Substitutions in a nanobody modelled against the RelE toxin

A glutamate on one strand of the target, its carboxylate able to accept hydrogen bonds from a binder's backbone, was the most distinctive residue of this site. Around it lay aliphatic and aromatic side chains, with a lysine-bearing helix nearby. The target was RelE from Balneolaceae, the mRNA-degrading endonuclease of the RelBE toxin-antitoxin system, and the binder was a 124-residue nanobody. All structures and binding outcomes described here were predicted by computation, and none was measured.

Target sequence: MKIIYAISFKKDLSKINDRNTRQQIKRAIQKAKKVDDFKKITNIKSIKGEKNAFRLRAGDYRIGLYLHEDTLELVRVAHRKDIYRLFP

Starting nanobody: QVQLQESGGGLVQPGGSLRLSCAASGRTSSTYAMGWFRQAPGKGREFVASIITFNGRTDYTDSVKGRFTISRDNAKNTMYLQMNNLKPEDTATYYCARADYAGGPYRAEKYQHWGQGTQVTVSS

The two are predicted to dock like this:
Amino acid sequence: MKIIYAISFKKDLSKINDRNTRQQIKRAIQKAKKVDDFKKITNIKSIKGEKNAFRLRAGDYRIGLYLHEDTLELVRVAHRKDIYRLFP
Amino acid sequence: QVQLQESGGGLVQPGGSLRLSCAASGRTSSTYAMGWFRQAPGKGREFVASIITFNGRTDYTDSVKGRFTISRDNAKNTMYLQMNNLKPEDTATYYCARADYAGGPYRAEKYQHWGQGTQVTVSS
């Protein structure tokens, strides 16, 4: 899958300093990059009421993203407690 | 900071055409959405059309499909809305807007940057 990073995602990520957390986020993104079909992505859930919006699990963190055909647009990343109010 | 300026509104008879322009200036990201919204008196802002940068995909509200065309000129940093076969129900203030990411183009709350609006009046 192709990956694009919104400015908001980059800003969220810059605030996360924990080494293990950053590695978990990186691994989740790398796994998504390696597959050629969105349906093969694991640990992902759709968001009710929002077309093409998903949350991808990265340990205790969640990546809010949109799907555009073969491209994932990463928009937010936050702790699972916070992502619901931040994304979509 | 991003600044948006609409132009091209006016008074036109039913069945007529107008072309709206939205000139953008200031900082840009490589991935964003531009959109047109409209607001009639006493109503909320309604989605009209959008275009996203990285693949050029467009979306339209049902009532304008086949009559309105959104386009973009990257060299001029300008977005256009060609409005054909205009109807009285198209009368509204038209706003251009920009969001810092492409997903969810129908939702007004995702757009961080708004123009001041241009009036379109369709009347005999």
């Amino acid at each position: 899958m192709k990956i694009i990073y919104a400015i908001s995602f980059k800003k969220d990520l810059s605030k996360i300093n924990d080494r293990n957390t950053r590695q978990q986020i990186k691994r989740a993104i790398q796994k998504a990059k390696k597959v050629d079909d969105f349906k093969k992505i694991t640990n992902i859930k759709s968001i009710k009421g929002e077309k093409n919006a998903f949350r991808l699990r990265a340990g205790d963190y969640r990546i809010g993203l949109y799907l555009h055909e073969d491209t994932l647009e990463l928009v937010r990343v936050a702790h699972r407690k916070d992502i619901y109010r931040l994304f979509p | 900071q991003v600044q948006l300026q609409e132009s091209g509104g006016g008074l036109v008879q039913p069945g007529g055409s107008l072309r709206l322009s939205c000139a953008a200036s200031g900082r840009t990201s490589s991935t964003y959405a531009m959109g047109w919204f409209r607001q009639a008196p006493g109503k909320g802002r309604e989605f009209v059309a959008s275009i996203i940068t990285f693949n050029g995909r467009t979306d339209y509200t049902d009532s304008v499909k086949g009559r309105f065309t959104i386009s973009r000129d990257n060299a001029k940093n300008t977005m256009y809305l060609q409005m054909n076969n205009l109807k009285p129900e198209d009368t509204a203030t038209y706003y251009c807007a920009r969001a810092d990411y492409a997903g969810g183009p129908y939702r007004a709350e995702k757009y961080q940057h708004w123009g001041q609006g241009t009036q379109v009046t369709v009347s005999s």

Residues were numbered sequentially along each chain, without an antibody numbering scheme. At the start, the binder's CDR3 lay against target Glu50, Tyr66, Glu73 and Val75, CDR1 reached target Ile4, and CDR2 met target Ile4, His68, Glu69 and Thr71. Each candidate was made from, and compared with, the best design up to that point, called the parent sequence.

1. R107A removed a CDR3 arginine that formed a salt bridge with target Glu50. The modelled interaction got weaker, and the parent sequence was retained. The candidate could not be placed reliably on the target. Alanine cannot pair with a carboxylate, so the lost charge pair was a plausible cause.

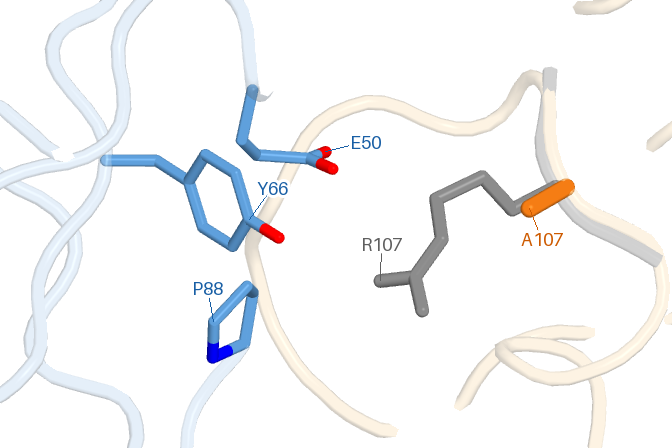
R107A laid onto the earlier pose near target Glu50, Tyr66 and Pro88, with the old side chain gray, the new one orange and target residues blue. Each close-up shows one of several predicted models, with close polar atoms joined by dashes; the text counts only contacts that most of the models share.

2. I52L moved the branch point of a CDR2 side chain that only grazed target His68. The modelled interaction became much weaker, and the substitution was dropped. No dependable pose emerged, a result that so marginal a contact did not explain.

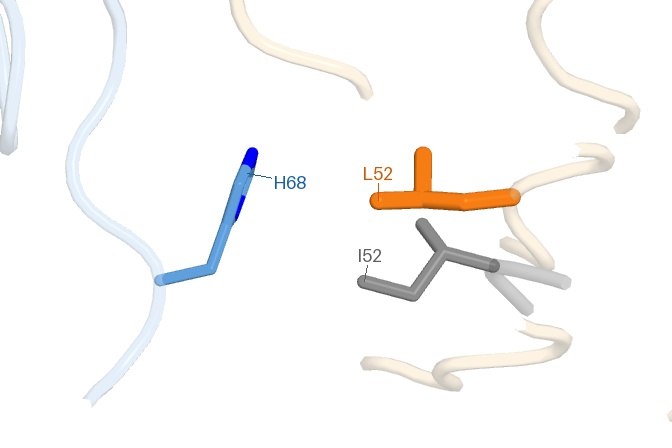
I52L beside target His68.

3. G103D replaced a CDR3 glycine whose backbone hydrogen-bonded to target Glu73. A far weaker modelled interaction ruled the candidate out, and its position on the target was uncertain. Aspartate would have brought a negative charge close to the glutamate, and any side chain might have hindered the close approach that glycine allowed.

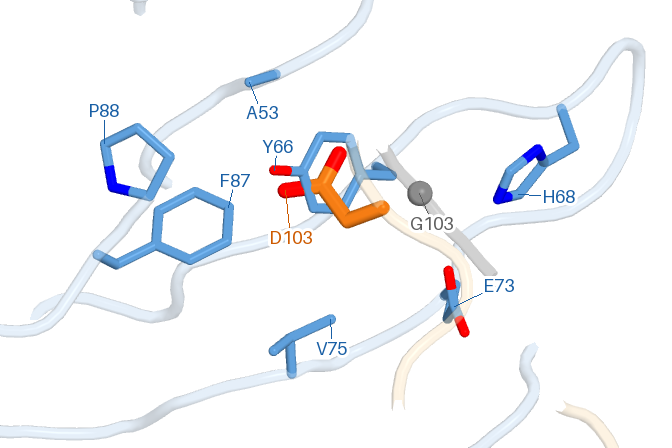
G103D laid onto the earlier pose, near target Tyr66, His68, Glu73 and Val75.

4. Y101R exchanged the CDR3 tyrosine that rested on target Tyr66 and Val75 for arginine. The modelled interaction weakened sharply, so tyrosine stayed. No convincing complex was obtained, probably because a flexible, charged chain was a poor replacement for a flat ring on this largely nonpolar patch.

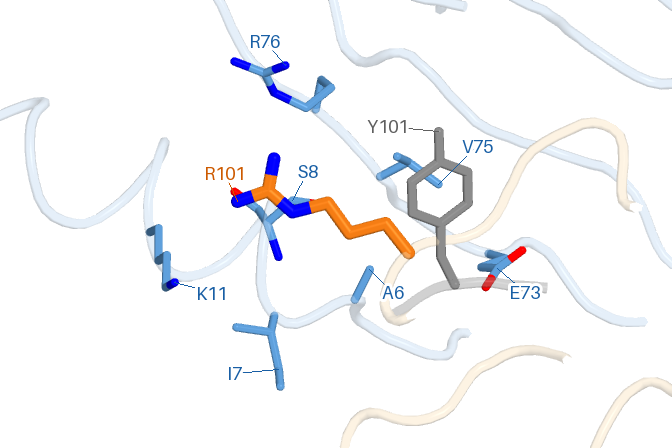
Y101R laid onto the earlier pose, near target Ser8, Lys11, Glu73 and Val75.

5. S29D+S30G+T53S altered two CDR1 serines and a CDR2 threonine, none in sustained contact with the target. The modelled interaction got stronger, and this candidate became the parent sequence. The new residues made no lasting contacts either, but binder Thr31 now packed against target Glu73 and hydrogen-bonded to it. The loops may have settled differently, although no single substitution could be credited.

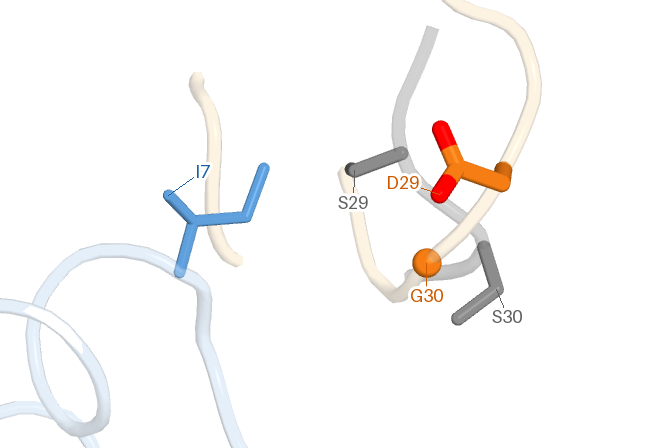
S29D+S30G near target Ile7.

6. Y101L put an aliphatic side chain in place of the binder ring lying on target Tyr66 and Val75. The modelled interaction was much weaker, and the candidate, which lacked a well-defined pose, was discarded. Taken with the arginine result, this suggested that hydrophobicity alone was insufficient and that the size or flatness of the ring mattered.

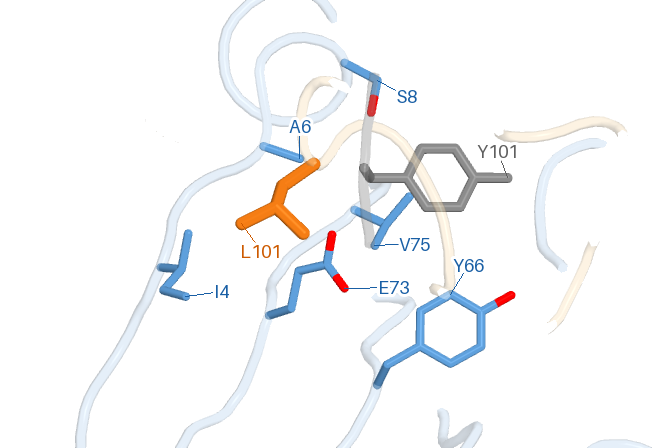
Y101L among target residues including Tyr66, Glu73 and Val75.

7. F54G deleted the CDR2 ring that packed against target Ile4, His68 and Thr71. The modelled interaction was essentially unchanged, and the parent sequence stood. Glycine made no persistent contact, and both the binder's Arg107 salt bridge to target Glu50 and its Thr31 packing on target Glu73 disappeared. In exchange, binder Arg27 packed on target Lys11, the backbone of binder Asp29 hydrogen-bonded to target Lys10, and binder Thr31 paired backbones with target Tyr5. These CDR1 gains may have offset the losses.

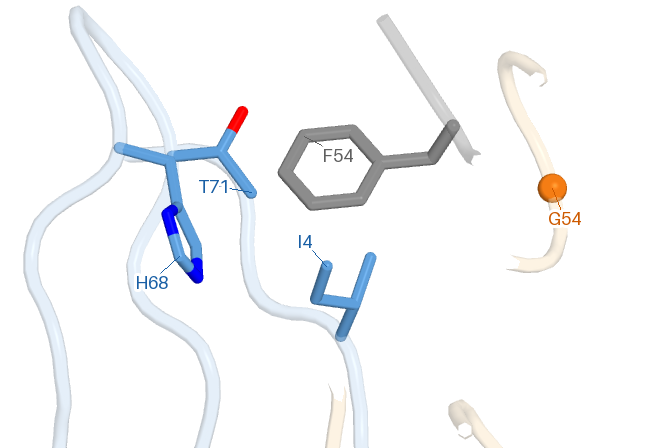
F54G beside target Ile4, His68 and Thr71.

8. Y106F took the hydroxyl from a CDR3 tyrosine that had no regular contact with the target. The modelled interaction stayed about the same, and the substitution was not adopted. Phenylalanine also stayed clear of the target, suggesting that the hydroxyl contributed little.

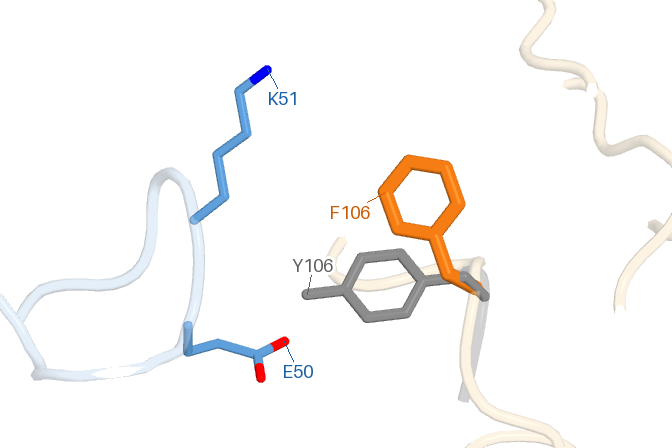
Y106F near target Glu50 and Lys51.

9. T31E lengthened and charged a CDR1 residue that packed on target Ile4 and Glu73 and hydrogen-bonded to the latter. The result was a weaker modelled interaction, and threonine was kept. Glutamate still touched target Ile4 but lost its hold on Glu73, while a hydrogen bond from binder Lys110 to target Tyr66 also vanished. A hydroxyl donor had given way to a carboxylate, which probably repelled the target's own.

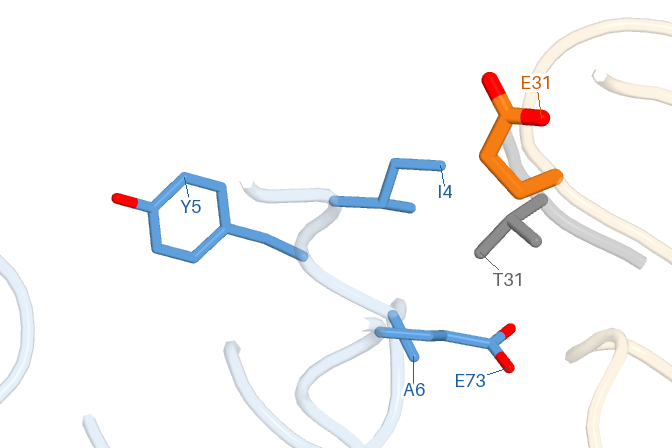
T31E beside target Ile4, Tyr5, Ala6 and Glu73.

10. F54T placed a small, branched residue where the binder's ring met target Ile4, His68 and Thr71. The modelled interaction weakened, leaving the parent sequence in place. Threonine did not engage the target. CDR1 gained and lost the same contacts as with glycine, but this time the salt bridge that broke was between binder Arg57 and target Glu69. That difference might have mattered, since loss of the ring alone could not separate the two outcomes.

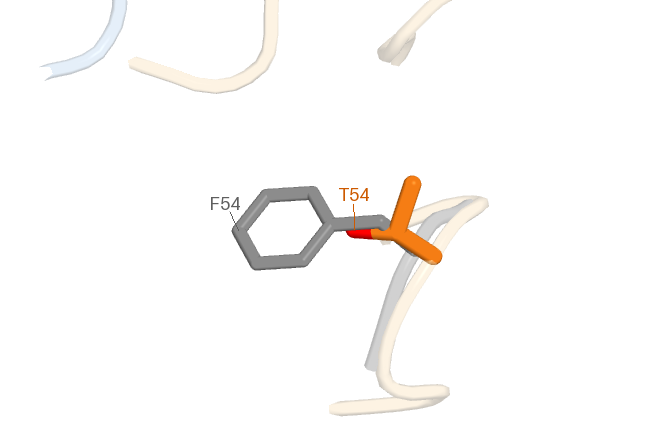
F54T with the old binder laid onto the new pose and no target residue close enough to be drawn.

11. I52L, at the CDR2 position bordering target His68, was now tested in the presence of S29D+S30G+T53S. The modelled interaction became much stronger, and the candidate took over as parent sequence. Leucine still only brushed the histidine. Binder Thr28, however, now packed on target Ile7, and binder Asp29 lay against target Lys10 and formed a salt bridge with it. The binder gave up Thr31 packing on target Glu73, Phe54 packing on target Thr71, and the Lys110 bond to target Tyr66. Leucine seemed to act indirectly, shifting the interface toward the target helix, and its opposite effect in the second candidate showed a dependence on the surrounding sequence.

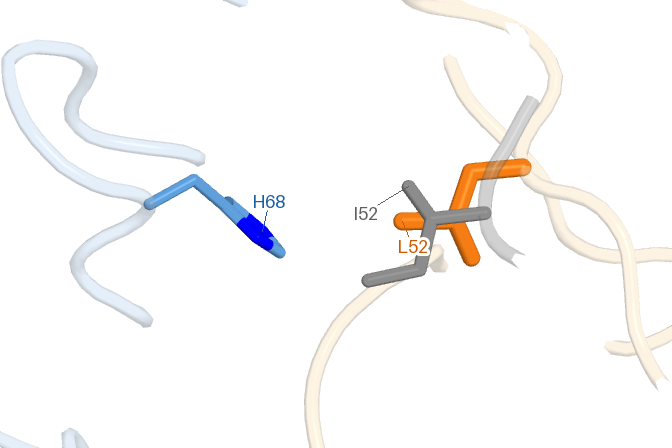
I52L next to target His68.

12. G30Y introduced a large ring at a CDR1 glycine that skimmed target Tyr5, Ala6, Ile7 and Lys10. The modelled interaction got far weaker, and glycine remained. Tyrosine packed on target Ile7 and Lys10, and binder Phe54 regained target Thr71, but binder Thr28 and Asp29 lost their contacts with the helix, including the salt bridge. The ring apparently displaced more useful neighbours.

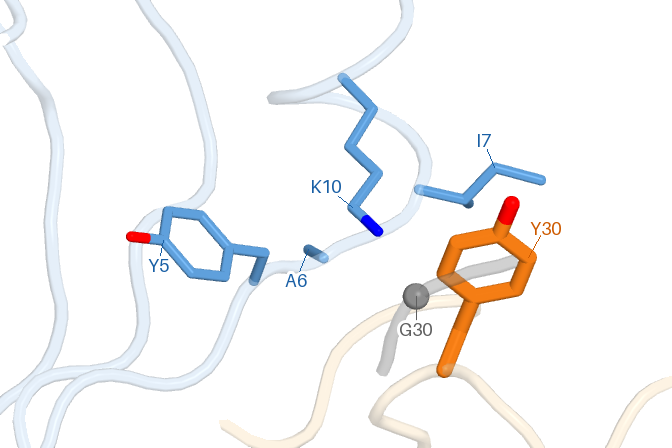
G30Y beside target Tyr5, Ala6, Ile7 and Lys10.

13. A102K replaced a CDR3 alanine whose backbone hydrogen-bonded to target Glu73. The candidate was rejected with a much weaker modelled interaction, and no trustworthy pose was found. Although lysine complements glutamate in charge, the existing bond came from the main chain, and a long side chain probably crowded it.

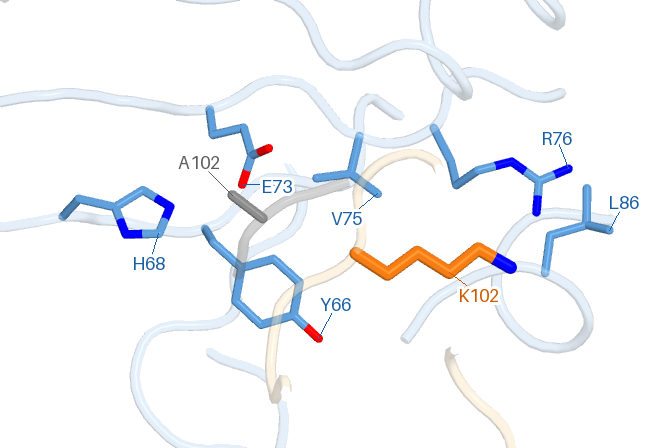
A102K laid onto the earlier pose, near target Tyr66, Glu73, Val75 and Arg76.

14. G104M added a side chain to a CDR3 glycine in light contact with target Glu50 and Tyr66. The modelled interaction weakened greatly, and the parent sequence was kept. Methionine packed on target Glu50, Lys51 and Tyr66, and the binder recovered Thr31 packing on target Glu73 and Phe54 packing on target Thr71. Yet binder Thr28, Asp29 and Thr31 stopped packing on target Ile7, Lys10 and Tyr5, respectively. Bulk in CDR3 may have tilted CDR1 out of its seat.

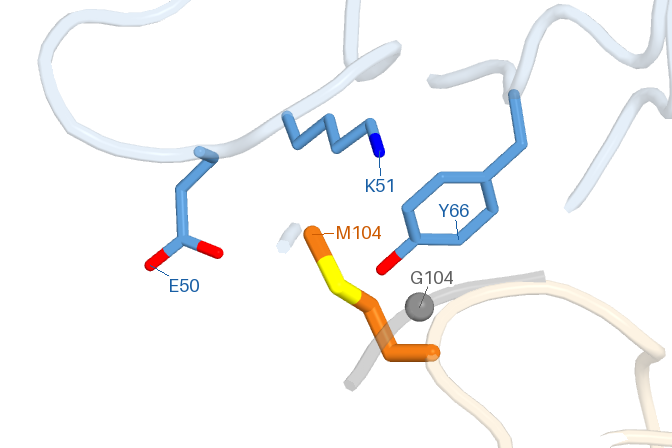
G104M beside target Glu50, Lys51 and Tyr66.

15. F54Q substituted a polar amide for the CDR2 ring, which by now rested on target Ile4 and His68. The modelled interaction was far weaker, so phenylalanine stayed. The candidate had no reliable placement. Glutamine presumably suited this patch poorly, although the earlier tolerance of glycine, in a different parent sequence, argued against an absolute need for the ring.

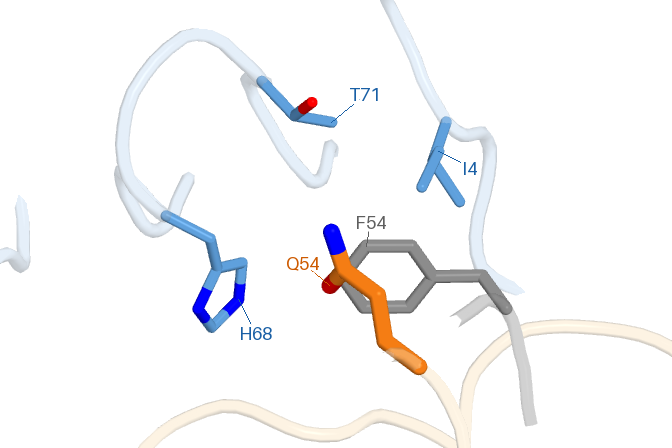
F54Q near target Ile4, His68 and Thr71.

16. R98Y changed an arginine at the base of CDR3 that just reached target Ile7. A large weakening of the modelled interaction followed, and the substitution was set aside. Tyrosine had no stable target contact. Binder Phe54 and Lys110 regained target Thr71 and Tyr66, respectively, while binder Thr28 and Asp29 came away from the helix. The arginine may therefore have supported the arrangement of CDR1.

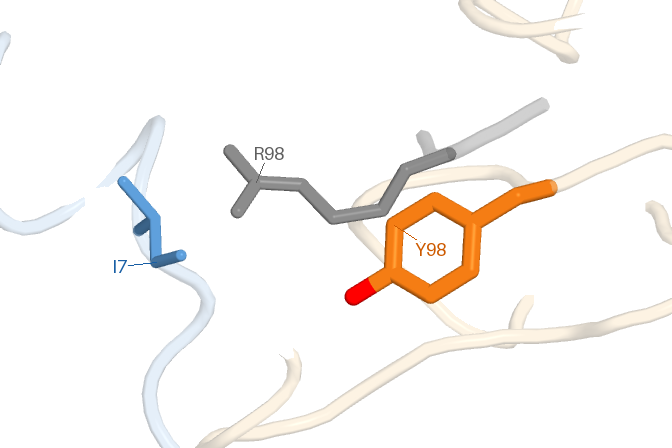
R98Y near target Ile7.

17. Y106P put proline at the CDR3 position where tyrosine stood apart from the target. The modelled interaction got stronger, and the candidate became the parent sequence. Proline made no regular contact either, so the contacts offered no explanation. Its restricted backbone might have steadied the loop, something the neutral phenylalanine substitution would not have done.

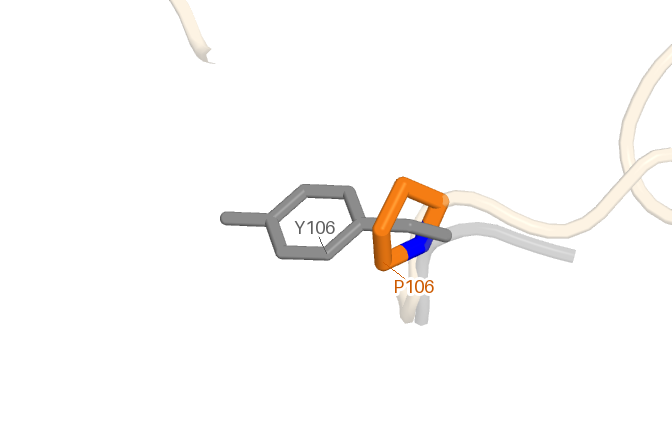
Y106P, with no target residue close enough to be drawn.

18. R27F+Y101G+G103R changed a CDR1 arginine with no sustained target contact, the CDR3 ring on target Tyr66 and Val75, and a CDR3 glycine bonded to target Glu73. The modelled interaction became much weaker, and none of the three was carried forward. Binder Phe27 stayed off the target, and Gly101 only skimmed target Ala6, Ser8 and Val75. Binder Arg103 packed on target Tyr66 and hydrogen-bonded to the backbone of target Lys51, but binder Ala102 lost its bond to target Glu73 and Asp100 its packing on target Ser8. Disruption of the CDR3 tip was a likely cause, though the individual effects could not be separated.

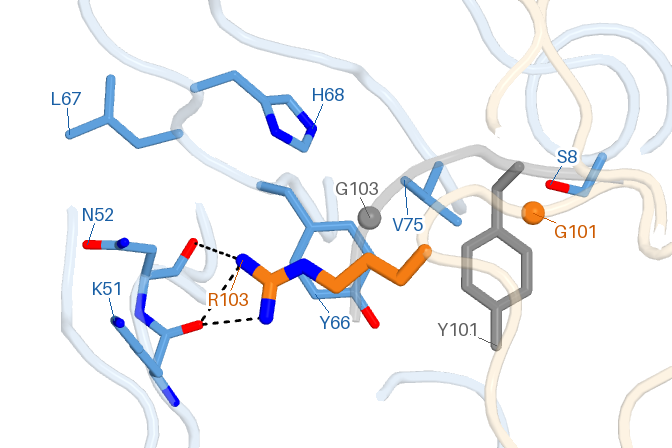
G103R+Y101G near target Ser8, Lys51, Tyr66 and Val75.

The best design overall was the seventeenth candidate, carrying S29D+S30G+I52L+T53S+Y106P. Its modelled interaction was far stronger than that of the starting nanobody, and its interface was predicted with confidence.

Final nanobody: QVQLQESGGGLVQPGGSLRLSCAASGRTDGTYAMGWFRQAPGKGREFVASILSFNGRTDYTDSVKGRFTISRDNAKNTMYLQMNNLKPEDTATYYCARADYAGGPPRAEKYQHWGQGTQVTVSS

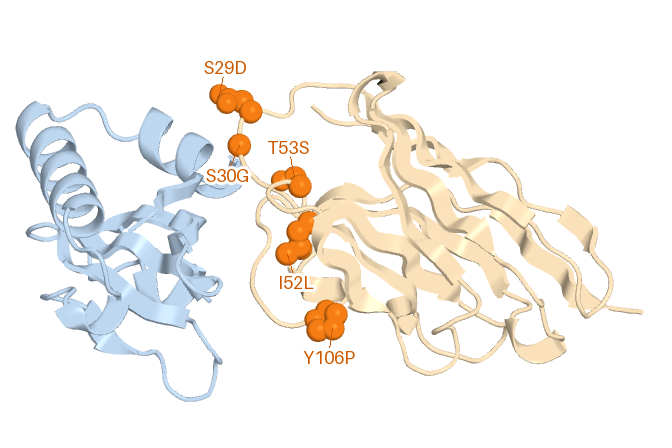
The whole final complex, with the target pale blue, the binder pale orange and the side chains that differ from the start shown as orange spheres.

The predictions favored a binder that engaged both target Glu73 and the stretch from target Ile4 to Lys11. Glu73 took hydrogen bonds from binder Thr31 and from the backbones of binder Ala102 and Gly103, favoring a hydroxyl at position 31 and minimal side chains at the CDR3 tip. Binder Thr31 also bonded to the target backbone from Tyr5 to Ile7, binder Asp100 paired backbones with target Ile7 and Ser8, and binder Tyr32 packed on Ile7. Acidic side chains suited the helix, where binder Asp29 and Asp100 met target Lys10 and Lys11, respectively. Target Tyr66 and Val75 were best served by tyrosine at binder position 101, and target Ile4 and His68 by phenylalanine at 54, a less strict preference.

Behind the contact surface, the models preferred binder Arg98, Pro106 and, once positions 29, 30 and 53 had changed, Leu52. They disfavored acidic residues facing target Glu73 and added bulk at binder positions 30, 102 and 104. New packing was predicted to be a poor trade whenever it drew CDR1 away from target Ile7 and Lys10.